# Swapping residues in a minibinder against an ABM domain-containing protein

The starting design was a largely helical, 80-residue minibinder that rested its first and fourth helices against the target, an ABM domain-containing protein. All structures and effects on binding here were computed, not measured.

Target sequence: MLGPRHRRARDGVAFAVVIEVDNSREDPEEGRRGLREELLPVLRGLPGFQSAQLMAAHERGLGFACVVFATREQAEELAGWFTVGAVIRPGVTVVRNEVIEVVASA

Starting design: MFYVIFLLLYLASKMSPEDLLAFIELLKNDPEAFEEMAELFGLEDEEEKEVFRSILSNAEAHVRRKIRRERRRRRRRRRR

Predicted complex (target, then binder):
């Protein structure tokens, strides 16, 4: 067995949900709280969840999420909640939503 | 104020799709239930409530698609 640091990319293929939102009207601190305290715990409980990067540059009106799952189907299940054009809370609109193969990760 | 969509994601992880659909339909069709949930989420004005209704409609569509997919899978498994 290789050491603990060998939790690199798995042998199988993984799939990311890549979501971009316009958050230009969102209060930045409330946005960060919602991502940290509400969304991330839910994501960790989803079937096939592997990792998430939840990113924001509120001064540019940009929110971005990359959430990785073991299978395309599991990724598509999450993606189905975030229809492009949907307002997911006042001041936050989904701009882009894609399910993409992860070819390498660290 | 809570993110309504994140609660629905949470509920989806804990309930059958059929039970979740029934809950969403209750909120869409019963004004008293809708107002109680709006109060719990801290929704203060009609713009926020309209966003809540939009989220419920999108969630209903998604959950109905999930139910159809699961029914197809169950039929395929039984034939094998």

Binder helix 1 laid I5, F6, L9 and Y10 across a hydrophobic surface formed by target L39, V42, L78, F82 and I88. Binder L8, L9, A12, L20, A59, H62 and V63 surrounded target W81. At the edges, binder Y3 hydrogen-bonded to target E26, E38 and R89, binder V51 lay against target V87, R89 and P90, and binder K66 and R69 formed salt bridges with target E77.

Below, "the parent sequence" means the best design so far, and residues belong to the binder unless marked as the target's.

## Variant 1: L9E, L20I and I55L

For this variant, we'd expect much weaker binding than the parent sequence's. L9 had nestled against target V42, L78 and W81, whereas E9 only grazed target L46. I20 lost the contact with target W81, L55 stayed on target I88, and the binder shifted. Putting a charge on a hydrophobic patch was probably costly, although the three swaps were not separated.

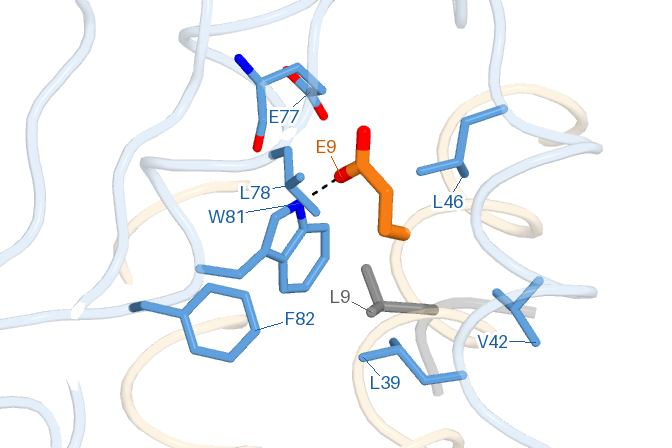
L9E near target V42, L78 and W81, with the old side chain gray, the new one orange and target residues blue. Throughout, dashed lines are the polar contacts of just the one model drawn; the discussion ignores those that don't recur across predictions.

## Variant 2: M1G

With M1G, binding was expected to stay level, and the swap was not kept. Methionine had rested on target P90, while glycine made a backbone hydrogen bond to target R33. One contact may have offset the other.

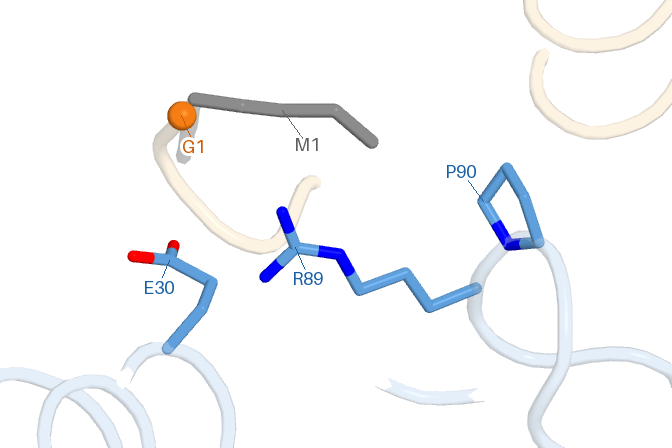
M1G with target E30, R89 and P90.

## Variant 3: I5W and R65Q

Predicted binding deteriorated with I5W and R65Q. W5 kept isoleucine's contacts with target F82 and I88, reached target W81 and hydrogen-bonded to the backbone of target I88. Q65 lost only a faint contact with target G80. The added contacts did not explain the decline, though tryptophan may have been too bulky here.

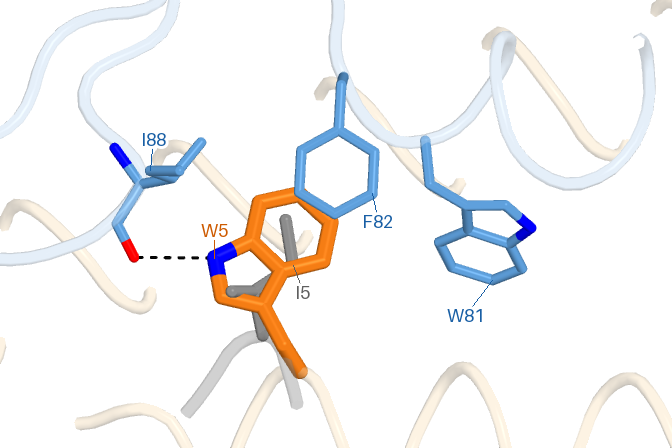
I5W with target W81, F82 and I88.

## Variant 4: S13P, E48L and A59T

The modelled effect of these swaps was reduced target engagement. P13 settled against target L46 and P47, L48 sat more firmly on target P90, and T59 stayed on target W81. Y3 traded its backbone hydrogen bond to target E38 for packing. Proline lacks the amide hydrogen that helices rely on, so strain in helix 1 was one possible cause.

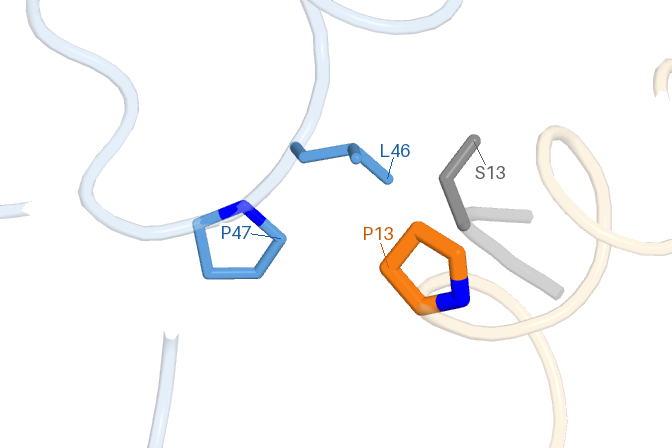
S13P with target L46 and P47.

## Variant 5: M1K, A12Q and V51Y

Basically, this trio pushed predicted binding sharply downward. Q12 added a hydrogen bond to target W81, but K1 loosened its hold on target P90 and Y51 left that residue altogether. Y3's backbone bond to target E38 and E47's salt bridge with target R25 also disappeared. Larger residues at 12 and 51 may have disturbed a close fit.

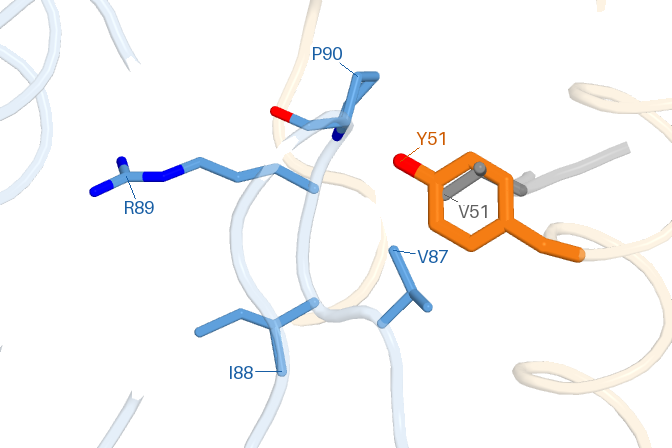
V51Y with target V87, I88, R89 and P90.

## Variant 6: F2L, L9W and H62N

According to the structural model, these swaps decreased binding. L2, like F2, only brushed target E38, and W9 added target L46 to leucine's contacts. N62 stayed on target G80 but lost histidine's packing and hydrogen bond with target W81. That loss, or crowding at position 9, could have contributed.

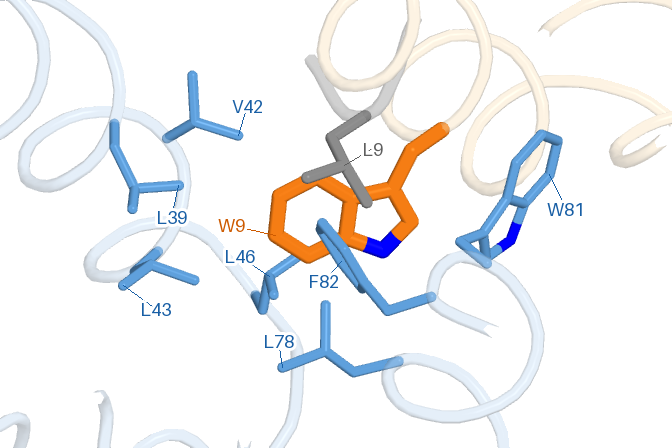
L9W with target V42, L46, L78 and W81.

## Variant 7: L8Y

For L8Y, we'd expect binding on par with the parent sequence, which remained the starting design. Tyrosine gave up leucine's contact with target W81, and the binder repositioned. F6 left target E38 and L39 while F2 found target R89 and P90, perhaps compensating.

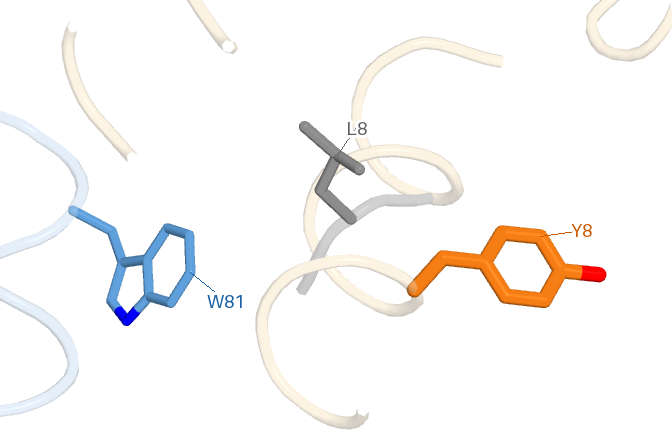
L8Y with target W81.

## Variant 8: F2I

With F2I, binding was expected to increase, and this variant became the parent sequence. Both side chains merely skimmed target E38. The gains came elsewhere, with Y3 packing against target E38 and E47 against target P90. The smaller, branched side chain may have helped the N-terminal loop settle.

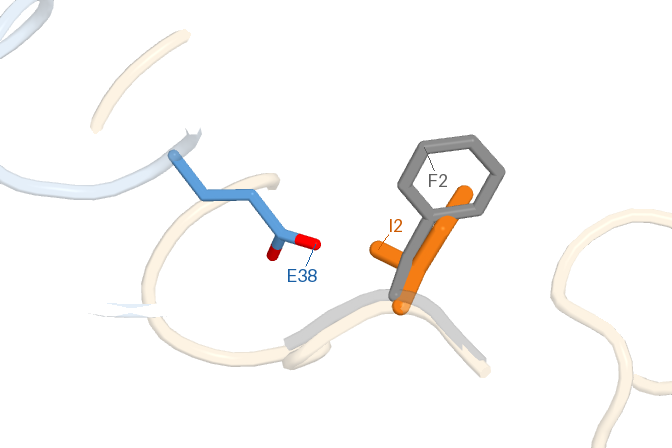
F2I with target E38.

## Variant 9: M1G

Predicted binding was essentially unchanged by M1G, so methionine stayed. In this parent sequence M1 already hydrogen-bonded to target R33 through its backbone, and glycine did the same. E47 lost its salt bridge with target R25 at little apparent cost.

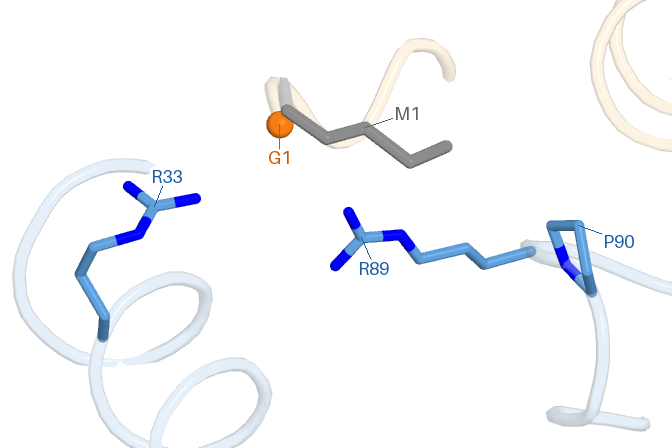
M1G with target R33, R89 and P90.

## Variant 10: I2N

The computed effect of I2N was a large drop in target engagement. Isoleucine had lightly touched target E38, and asparagine was just as loosely placed beside target E38 and R89. The contacts did not explain the drop, but this lone swap suggested that position 2 needed hydrophobic character.

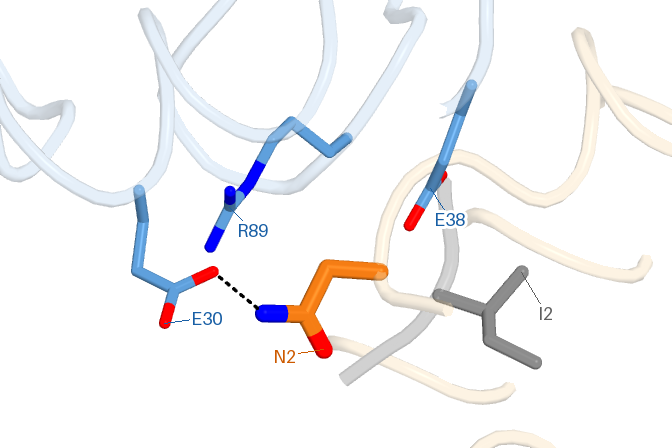
I2N with target E30, E38 and R89.

## Variant 11: F6V, L8F and E47Q

These swaps drove predicted binding far down. V6 kept target E38 and L39 but exchanged target F82 for V42, while F8 remained on target W81. Q47 lost both the salt bridge with target R25 and the packing against target P90. M1's bond to target R33 and V51's contact with target P90 went too. Shrinking F6 may have left a gap, though no variant tested that alone.

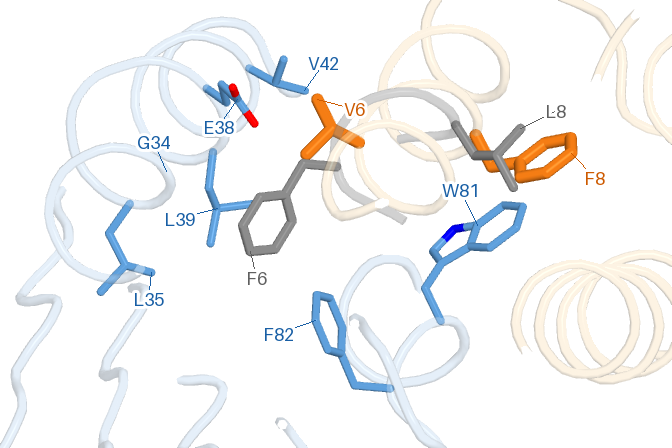
F6V and L8F with target E38, L39, V42, W81 and F82.

## Variant 12: Y3I, I5V and I55T

In the structural model, this combination increased binding, and all three swaps were carried forward. I3 gave up tyrosine's hydrogen bonds to target E26 and R89 and its packing against target E30 and G34. It still lay against target E38 and R89 and kept the backbone bond to the former.

V5 added target W81 to its contacts with target F82 and I88. T55 withdrew from target I88 and only grazed target V87, while F6 reached target I88. Smaller side chains may have let helix 1 seat better, but the credit belonged to the set.

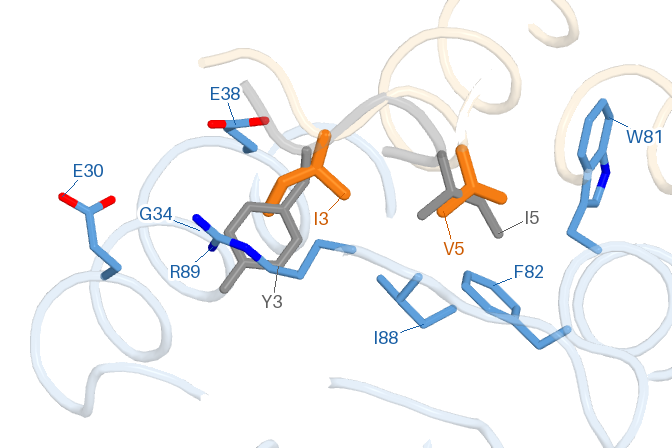
Y3I and I5V with target E38, W81, F82, I88 and R89.

## Variant 13: L7W, L9M and R76G

For this variant, we'd expect binding to match the parent sequence's, and none of the swaps was kept. Positions 7 and 76 had no lasting contact with the target before or after. M9 added target F82 to leucine's contacts, but V5 left target I88, and L20 and V63 left target W81, possibly cancelling the gain.

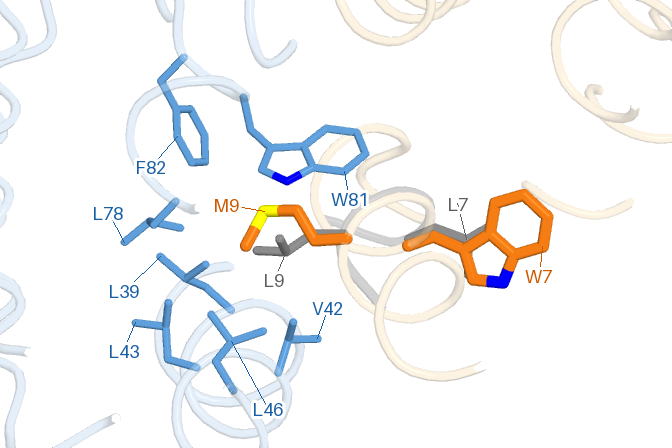
L9M and L7W with target V42, L78, W81 and F82.

## Variant 14: P17S and L43N

With P17S and L43N, binding was expected to rise, and both joined the parent sequence. Position 17 in helix 2 and position 43 in a loop made no consistent target contact in either form. The one new contact was between I3 and target I88. Replacing a helical proline or making the loop more polar might have helped the binder's own fold, but the contacts left the cause open.

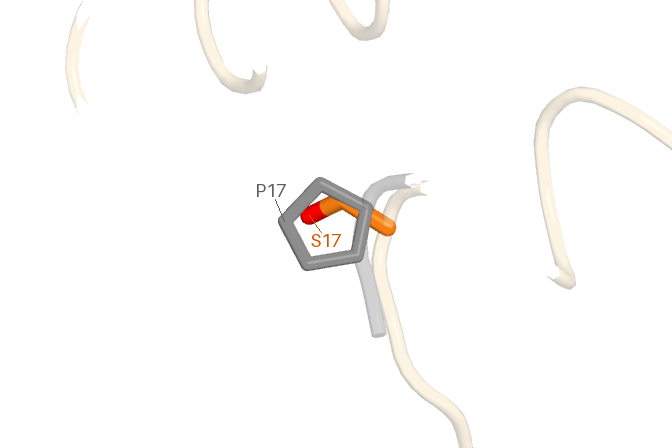
P17S, with no target residue near enough to be drawn.

## Variant 15: L9Y

Predicted binding worsened with L9Y. Tyrosine retained target V42, L78 and W81 and extended to target L43 and L46. However, V5 lost target W81, and H62 lost a hydrogen bond to the backbone of target E77. The larger ring and its hydroxyl probably suited this hydrophobic site less well than leucine, despite touching more of it.

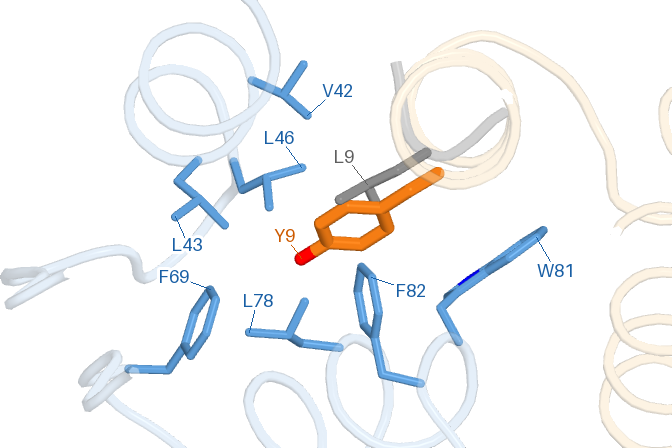
L9Y with target V42, L43, L46, L78 and W81.

## Variant 16: M1Q and F6H

This pair hardly moved predicted binding and was not kept. Q1 lost the backbone bond to target R33. H6 gave up target F82 and I88 but met target G34 and hydrogen-bonded to target E38. Position 6 lay between hydrophobic and acidic surfaces, so a polar ring may have recovered what it lost in packing.

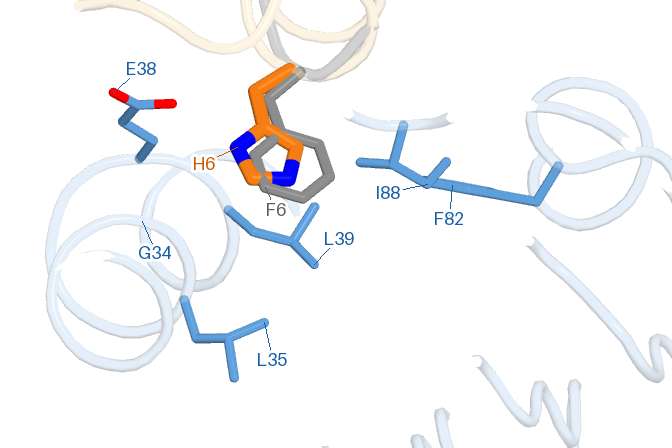
F6H with target G34, E38, L39, F82 and I88.

## Variant 17: L9M

According to the model, L9M alone left binding about the same, so leucine stayed. Methionine kept target V42, L78 and W81 and added target L39 and F82, while L20 and V63 again lost target W81. A flexible hydrophobic chain of similar size seemed an even trade.

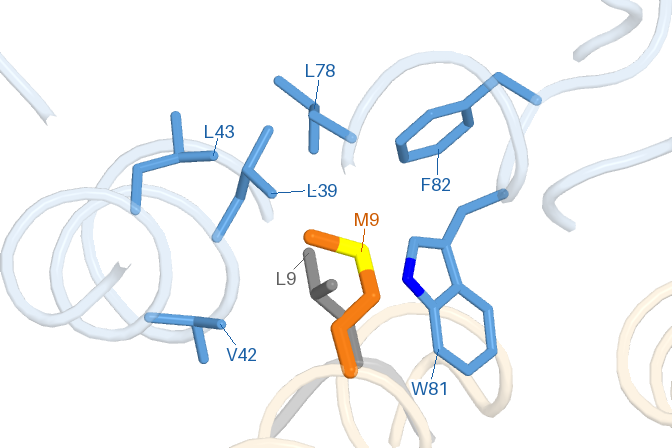
L9M with target L39, V42, L78, W81 and F82.

## Variant 18: L9M and L26E

For L9M with L26E, we'd expect binding comparable to the parent sequence's, and neither was adopted. M9 once more gained target F82 as L20 and V63 lost target W81. Position 26 in helix 2 made no regular target contact with either residue, which may be why the charge was tolerated.

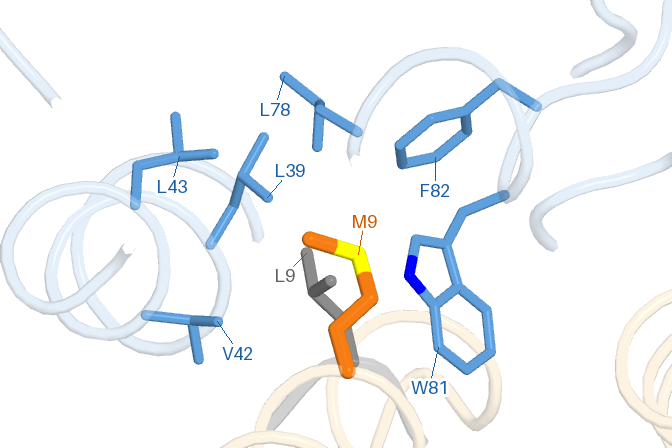
L9M with target V42, L78, W81 and F82.

## The final design

The best design was variant 14, carrying F2I, Y3I, I5V, P17S, L43N and I55T. It was predicted to bind far better than the starting design, and its interface was modelled with confidence.

Final sequence: MIIVVFLLLYLASKMSSEDLLAFIELLKNDPEAFEEMAELFGNEDEEEKEVFRSTLSNAEAHVRRKIRRERRRRRRRRRR

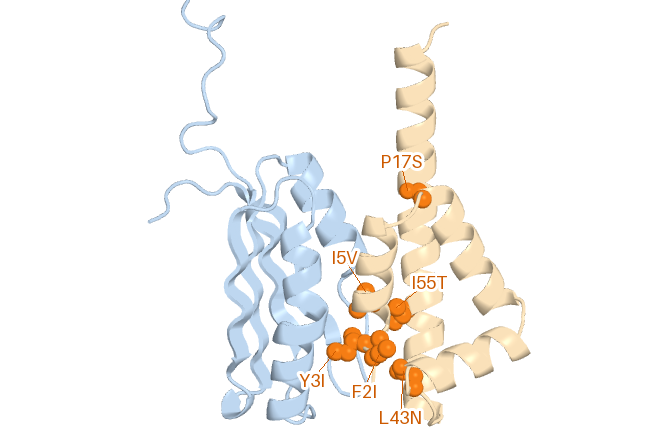
The whole final complex, with the target pale blue, the binder pale orange and side chains that differ from the start as orange spheres.

## What this target wants from a binder

The predictions favored a hydrophobic face on helix 1 whose side chains fitted without crowding. Position 9, against target V42, L78 and W81, did best with leucine or methionine. Tyrosine fared worse there, as did combinations containing tryptophan or glutamate. The best design put a small valine at 5, against target W81, F82 and I88, and phenylalanine at 6, against target E38, L39, F82 and I88. Histidine at 6 was tolerated alongside M1Q.

Target W81 remained the hub, surrounded by binder V5, L8, L9, A12, L20, A59, H62 and V63, with H62 also supplying a hydrogen bond. Around it, the positive K66 and R69 paired with target E77, and the compact V51 covered target V87, R89 and P90. In the N-terminal loop, the predictions favored isoleucine at 2 despite its slight contact, and isoleucine at 3 as part of a set.

The predictions argued against asparagine at 2. Less directly, since these came in combinations, they also argued against proline in helix 1, bulkier residues at 5, 12 and 51, and smaller ones at 6 and 62. Extra contacts alone were a poor guide, as several larger side chains touched more of the target in variants predicted to bind more weakly.